Engineer: The target is large ribosomal subunit protein bL9, from Enterobacterales.

Target sequence: MEVILLEEVKINEVKKLGILGDKVNVKTGYARNFLIPQGKAVQATKKNIENFDTLRARMEAELAKNQAKARDRVDEFEKLGNVTLEAKVGANDKLFGSIGSNDIAQAITTAGVPVSKKEVRLKDKLAIRSLGVHEIHIQVAQDVSARLTVTVVAQE

Starting nanobody sequence: QVQLVESGGGLVQPGGSLRLSCAASGSTFSITAMGWYRQAPGKQRELVAHITRKGRALYADSVKGRFTISRDNAKNTVYLQMNSLKPEDTAVYYCNETPYYRVDTGELVAPGYNSWGQGTQVTVSS

Modelled complex:
Amino acid sequence: MEVILLEEVKINEVKKLGILGDKVNVKTGYARNFLIPQGKAVQATKKNIENFDTLRARMEAELAKNQAKARDRVDEFEKLGNVTLEAKVGANDKLFGSIGSNDIAQAITTAGVPVSKKEVRLKDKLAIRSLGVHEIHIQVAQDVSARLTVTVVAQE
Amino acid sequence: QVQLVESGGGLVQPGGSLRLSCAASGSTFSITAMGWYRQAPGKQRELVAHITRKGRALYADSVKGRFTISRDNAKNTVYLQMNSLKPEDTAVYYCNETPYYRVDTGELVAPGYNSWGQGTQVTVSS
Repeated sequence: MEVILLEEVKINEVKKLGILGDKVNVKTGYARNFLIPQGKAVQATKKNIENFDTLRARMEAELAKNQAKARDRVDEFEKLGNVTLEAKVGANDKLFGSIGSNDIAQAITTAGVPVSKKEVRLKDKLAIRSLGVHEIHIQVAQDVSARLTVTVVAQE
Repeated sequence: QVQLVESGGGLVQPGGSLRLSCAASGSTFSITAMGWYRQAPGKQRELVAHITRKGRALYADSVKGRFTISRDNAKNTVYLQMNSLKPEDTAVYYCNETPYYRVDTGELVAPGYNSWGQGTQVTVSS
């Protein structure tokens, strides 16, 4: 089946099928069960070839809209700036447990800025185990992240 | 809604000191958790000091040992004493509330942050 790609499609980390606008020949099952349903390609019919500039413009407008939404989310996290978490401590100011991405996501969401734990990035992917000011990142989009601090204090 | 006004900035030589003030008005206090933040040109705003309602203070590593945050609940005011100032401390300084979340219960103890004010400029140069 011949298809027109609507985005860059990679086979693996090194090899790619093509980029936006490429007309490529692929196995029918791959096109019908993956590329087309996910909006990564359209069948290369005469009508679709003639309308390709329209399809490209629509896909580019949607990308721009999603990037604008990502920037708005960054502004919300920057406006928040910091979240303070109160946790139980043992000897030497070490936490009894740890604070992970789920705890941080719940705190930020409860504070009014929705976020999922999958978007929270911890330093070296390690849970927080100590009091203090900790820098975290929120992965809002592939190339867009927000910086926040998480301040961990002992339960009073 | 709390209104926060920063003051006390200025020009100072390296090694000098400044004391910033953050006056809160409106239906304030319990100011449950407060932060001092700074933003240098071209950089994102960052927290440099944090204080709880009961006066427990925490600091970013870059200012630890040089800056002291304190509060006077009778005056609805939070302070930042900045000693041993460096050119790297040059920024606009802001104060604001921080959300305060209790991990073990999942309770938001203090909900709020406010709109950011204009801040107060601190410039450290020869």

Analyst: All structures and effects on binding discussed here are computed by a prediction model, not measured in a laboratory.

Engineer: Numbering each chain sequentially, what does Y59K in the nanobody's CDR2 do?

Analyst: Predicted affinity decreases sharply. The tyrosine only grazes target V133, and with lysine the model cannot place the binder with confidence. So small a contact doesn't explain the loss, though the ring may help support the binder's own structure. The starting design remains the incumbent.

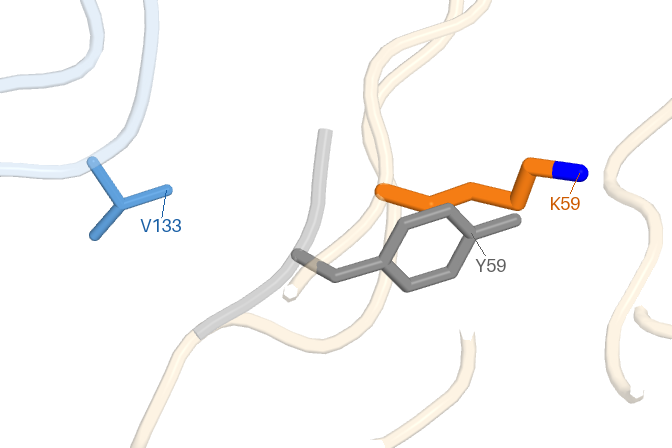
Y59K beside target V133, with the old side chain in gray, the new one in orange and target residues in blue. Only one of the repeated predictions is pictured each time, with dashes for its possible hydrogen bonds; the discussion ignores those that don't recur across predictions.

Engineer: And T98S, in CDR3?

Analyst: That mutant scores far below the incumbent. Threonine rests against target N82 and hydrogen-bonds to T84, whereas serine hardly reaches either. The binder's framework residues Y37, Q44 and L47 also lose contacts. Serine keeps the hydroxyl, so the missing methyl group may be what holds it in position.

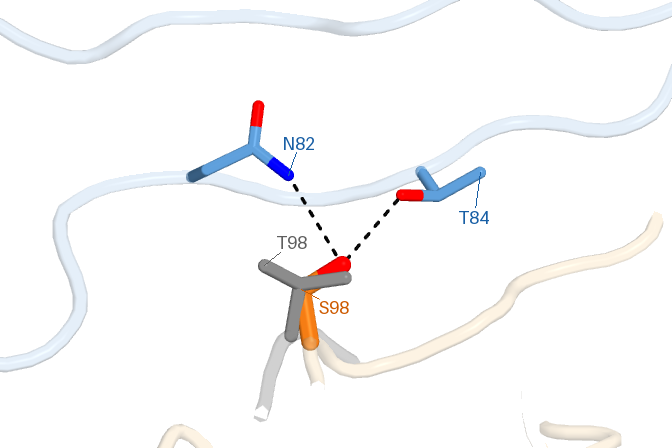
T98S with target N82 and T84.

Engineer: What about Y100V, further along that loop?

Analyst: Predicted affinity increases. Valine still lies against target T84 and E86, although it gives up tyrosine's hydrogen bond to E86 and its contact with V153. Elsewhere, binder Y101 gains target V83 and A111, while binder Y37 loses contacts and H50 loses a hydrogen bond. The backbone on either side of this position pairs with a target strand, so valine's preference for strand geometry may outweigh the losses. This mutant becomes the incumbent.

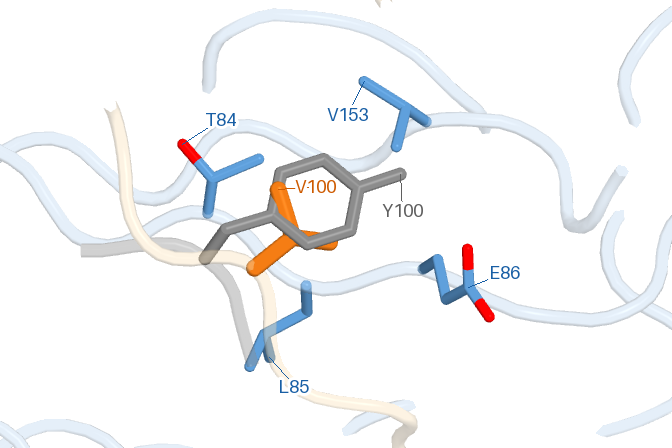
Y100V with target T84, L85, E86 and V153.

Engineer: How does V109R in CDR3 compare with that?

Analyst: It is disfavored by the calculation. Valine sits against target E86, and arginine makes only glancing contact, with no salt bridge despite the opposite charges. Binder Y101 also loses target V83. A compact side chain seems to fit better here, so V109 stays.

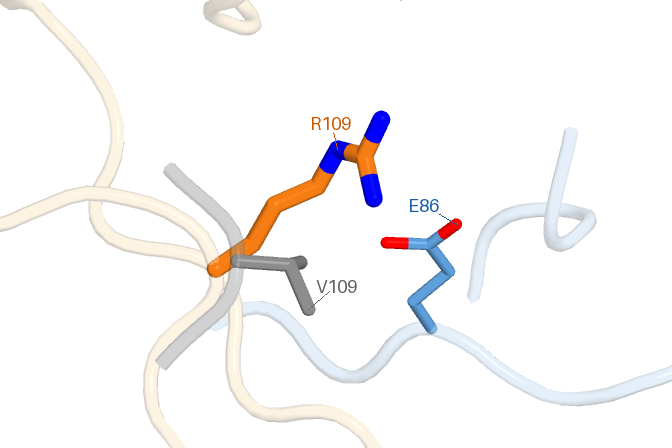
V109R next to target E86.

Engineer: What happens with G106L, also in CDR3?

Analyst: It is predicted to stabilize the complex. Glycine just brushes the target's Q106, while leucine lies across Q106, A107 and T110 on a target helix. The added side chain probably covers surface that glycine leaves open. Binder H50 and L58 gain contacts too. G106L joins Y100V in the incumbent.

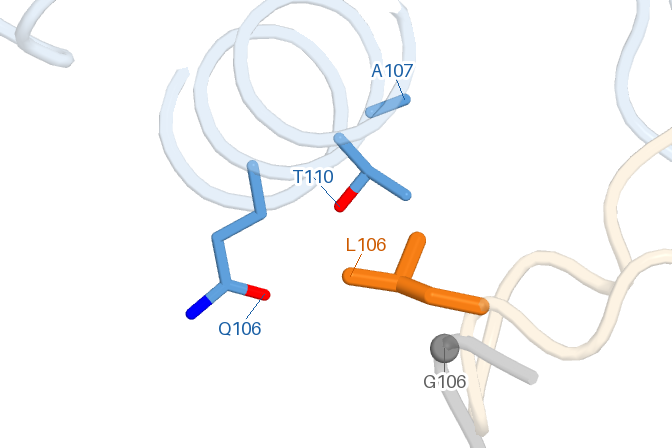
G106L with target Q106, A107 and T110.

Engineer: Next is L58N/Y101V, spanning CDR2 and CDR3.

Analyst: The double mutant scores above the incumbent and replaces it. At binder position 58, asparagine keeps target G132 and trades V153 for T151. At 101, valine preserves the backbone hydrogen bonds to target T84 and E86, keeps T110 and trades A111 for A107, which binder L106 stops touching. Binder Y37 regains target G81 and N82. Valine may again suit the strand pairing, but neither mutation can take the credit alone.

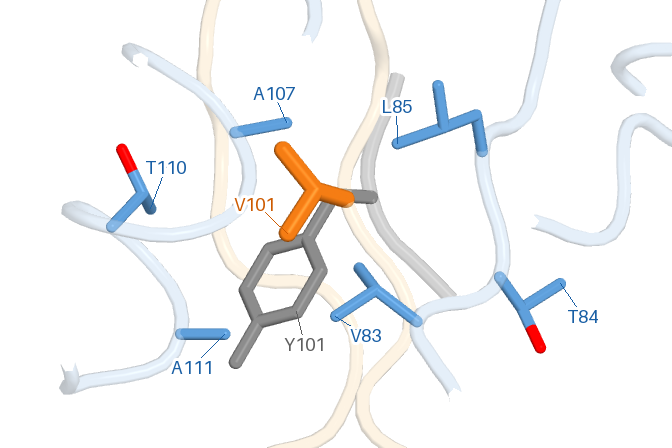
Y101V with target V83, T84, L85, A107, T110 and A111.

Engineer: What does K54R do in CDR2?

Analyst: Predicted affinity is essentially unchanged. Arginine makes fuller contact with target E156 than lysine does, and binder R56 gains a salt bridge to target D93, while binder Q44 loses some contact with R147. E156 ends the target chain and may be too mobile to offer much. The incumbent keeps K54.

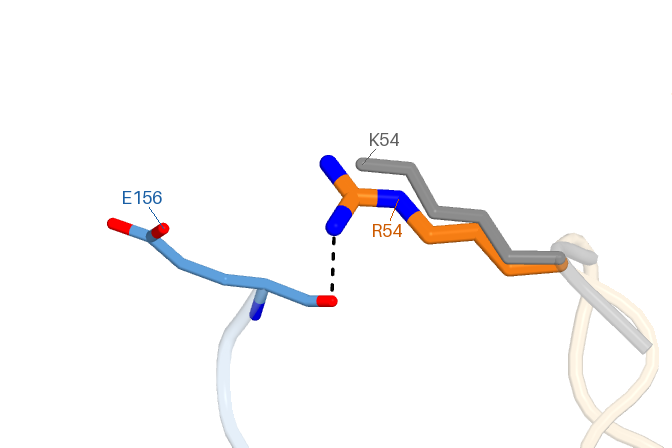
K54R near target E156.

Engineer: And R102Y, back in CDR3?

Analyst: The calculation strongly disfavors it. Arginine forms a salt bridge with target E86. Tyrosine touches E86 and Q155 but cannot supply the charge. Binder Q44 and W116 also lose their hydrogen bonds to the target backbone, at R147 and K79. I infer that the charge pair helps anchor the whole pose, and R102 stays.

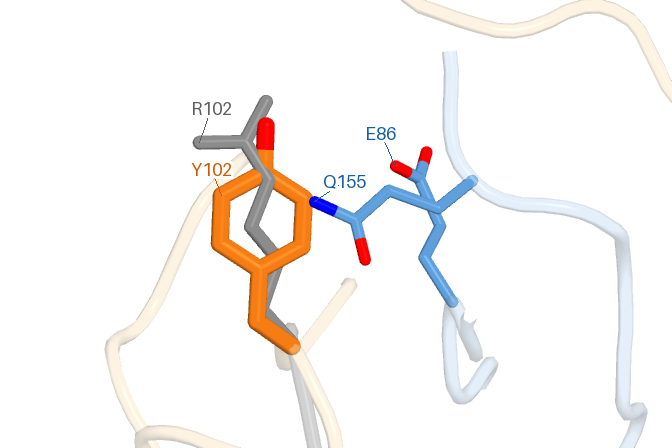
R102Y with target E86 and Q155.

Engineer: How does H50S/P99D, in CDR2 and CDR3, fare?

Analyst: It scores far below the incumbent. Histidine hydrogen-bonds to target T84 and leans on T151, while serine only skims T151. Aspartate keeps proline's backbone hydrogen bond to target T84 and its contact with A111, but loses L80. A new salt bridge from binder E46 to target R147 doesn't compensate. Either the lost histidine contacts or a charge beside nonpolar residues could be responsible, and neither mutation is kept.

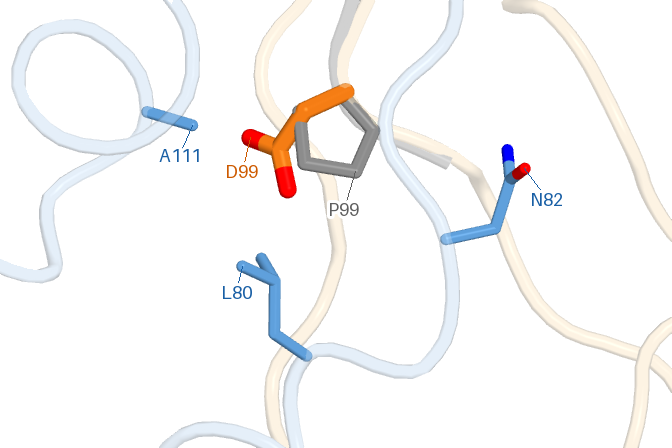
P99D with target L80, N82 and A111.

Engineer: What about N58L/V103L, in the same two loops?

Analyst: Predicted affinity decreases steeply, so the incumbent stands. Restoring leucine at binder position 58 keeps target G132 but loses T151. Leucine at 103 retains the backbone hydrogen bond to target E86 and shifts from A87 to the target's I99 and D103. Binder Y37, Q44 and L47 each lose a contact, though Q44 and T52 gain hydrogen bonds. The pair doesn't reveal which mutation costs more.

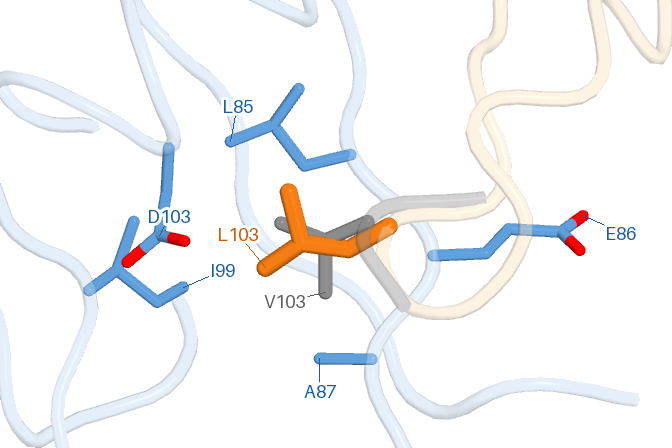
V103L with target L85, E86, A87, I99 and D103.

Engineer: What is the effect of L108R in CDR3?

Analyst: It is predicted to destabilize the complex substantially. Both leucine and arginine sit at the fringe of target T110 and A111, so the local contacts don't explain it. Further away, binder R56 gains contacts, while Y37 and Q44 lose target G81, E78 and the backbone bond to R147. Leucine may help shape the loop, and it stays.

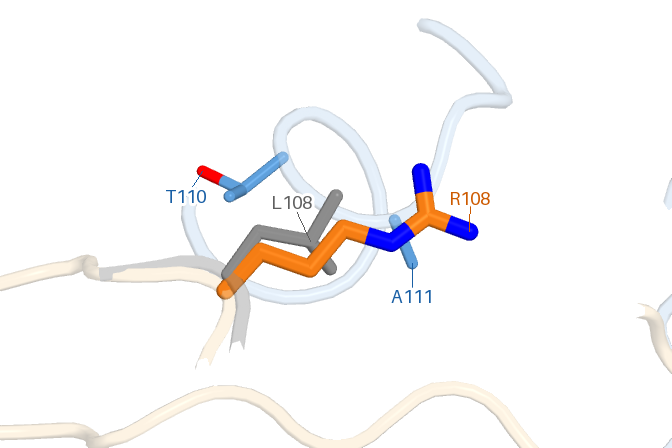
L108R near target T110 and A111.

Engineer: And V103H on its own?

Analyst: This mutant scores about level with the incumbent. Histidine keeps the backbone hydrogen bond to target E86 and the contact with A87, and adds the target's L85, I99 and D103. There is evidently room for a larger side chain, so size alone is unlikely to explain the N58L/V103L result. The extra contacts bring no predicted gain, and valine remains.

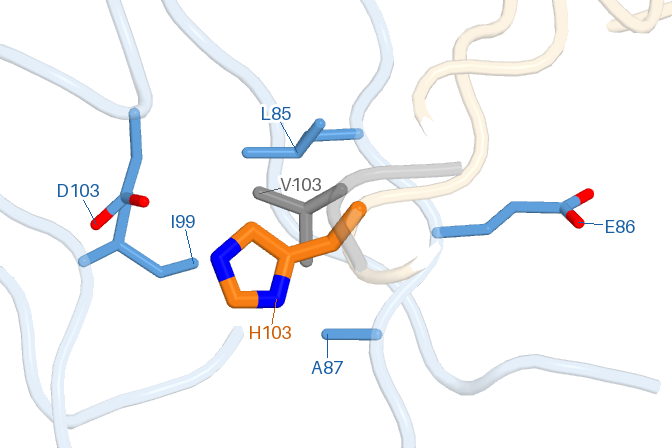
V103H with target L85, E86, A87, I99 and D103.

Engineer: What does K54H do?

Analyst: The calculation has no clear preference. Histidine hydrogen-bonds to target E156, which lysine scarcely reaches, and the salt bridge between binder R56 and target D93 appears again. As with arginine, closer contact with the chain end seems to count for little. K54 is retained.

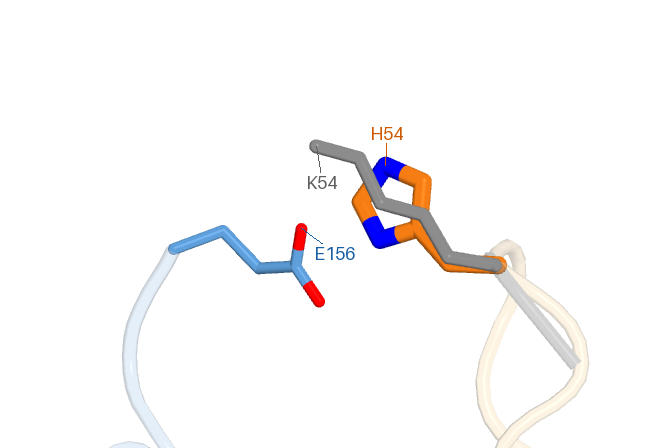
K54H near target E156.

Engineer: How about R56H/T98L, in CDR2 and CDR3?

Analyst: Predicted affinity decreases. Arginine only grazes target A154 and E156, and histidine only E156. The larger contact change is at binder position 98, where threonine now hydrogen-bonds to both target N82 and T84, and leucine merely rests against N82. Losing those bonds is a plausible cause, but R56H may contribute. Neither is carried forward.

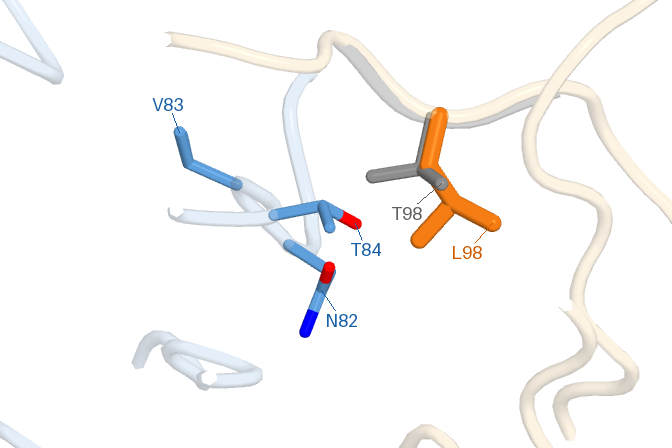
T98L with target N82, V83 and T84.

Engineer: What happens with N114E, near the end of CDR3?

Analyst: It is heavily disfavored by the calculation. Asparagine lightly touches target K79. Glutamate forms no salt bridge with that lysine and lies against G81 and N82 instead. Binder Y37 loses those same residues, and Q44 loses target E78. The glutamate may be displacing the framework from its patch, so N114 stays.

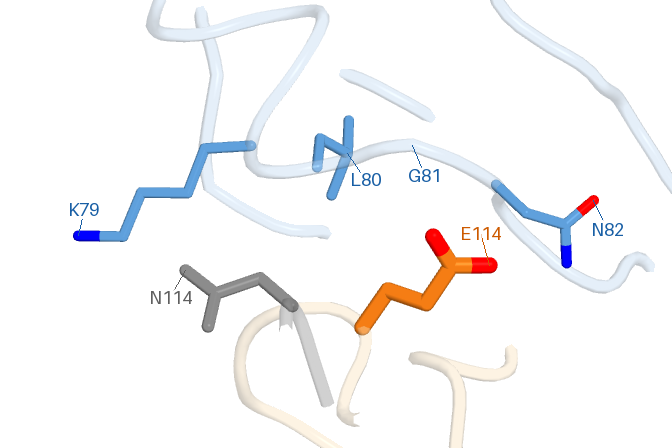
N114E with target K79, L80, G81 and N82, the old binder laid onto the new pose.

Engineer: And N114M at the same position?

Analyst: Predicted affinity holds about steady, leaving the incumbent in place. Methionine has no consistent contact with the target. That suggests asparagine's touch on target K79 is dispensable, and that glutamate's penalty comes from its charge or placement.

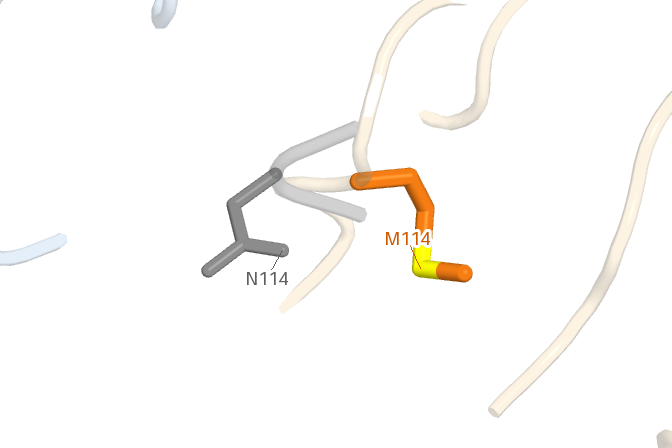
N114M, with no target residue close enough to be drawn.

Engineer: What about D104Q in CDR3?

Analyst: It scores roughly the same as the incumbent. Aspartate forms a salt bridge with target K88, whereas glutamine only brushes E86, A87, K88 and Q155. This charge pair, with a lysine in a target loop, appears to matter much less than the one made by binder R102. D104 stays.

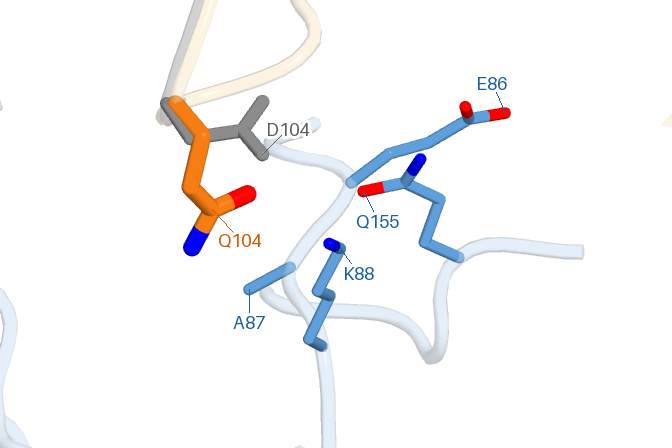
D104Q with target E86, A87, K88 and Q155.

Engineer: And T98Y?

Analyst: Predicted affinity decreases markedly. Tyrosine touches target N82 but loses threonine's hydrogen bonds to N82 and T84, and binder W116 loses contact with K79. Serine and tyrosine both carry a hydroxyl, yet neither replaces threonine. The site seems to need that group at a particular reach and orientation.

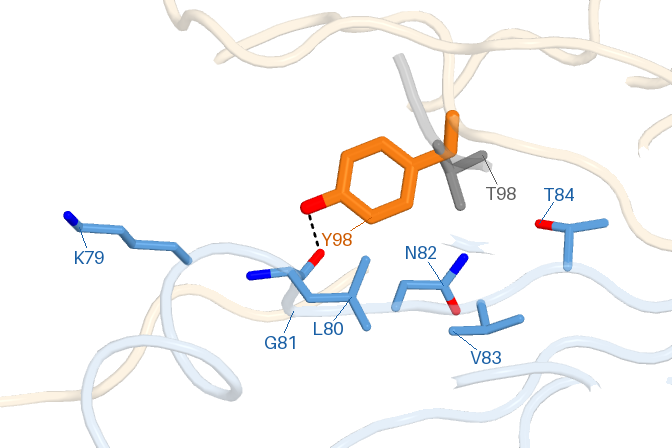
T98Y with target K79, L80, G81, N82, V83 and T84.

Engineer: Which design comes out best overall?

Analyst: The incumbent carrying L58N/Y100V/Y101V/G106L. It scores far above the starting design, and its interface is predicted with confidence.

Final sequence: QVQLVESGGGLVQPGGSLRLSCAASGSTFSITAMGWYRQAPGKQRELVAHITRKGRANYADSVKGRFTISRDNAKNTVYLQMNSLKPEDTAVYYCNETPVVRVDTLELVAPGYNSWGQGTQVTVSS

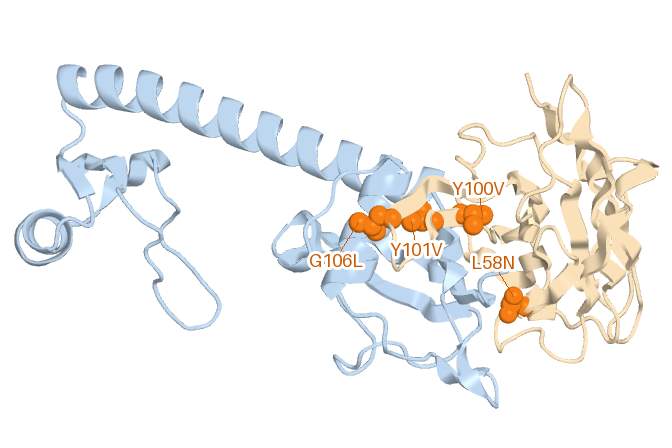
The whole final complex, with the target in pale blue, the binder in pale orange and the side chains that differ from the start as orange spheres.

Engineer: So what does this target want from a binder?

Analyst: The predictions favor a CDR3 that pairs with the target strand at T84 and E86, through the backbone of binder positions 99, 101 and 103. Along that stretch they favor threonine at 98 for hydrogen bonds to target N82 and T84, a compact valine at 100, and arginine at 102 for the salt bridge with E86. Leucine is preferred to glycine at binder position 106, against the target helix. N58 and V101 are favored as a pair, while H50 and P99 are supported only by the cost of replacing them together.

The binder's framework completes the modelled interface, with Y37 on target G81 and N82, Q44 on E78 and R147, L47 on N82, V133 and T149, and W116 on K79. Several of the most disfavored mutants lose some of these contacts.

The calculation argues against replacing T98 or removing the charge of R102, and against introducing lysine at binder position 59, arginine at 108 or 109, or glutamate at 114. Positions 54 and 104 tolerate the changes tried, as do 103 with histidine and 114 with methionine, but none of these increases predicted affinity.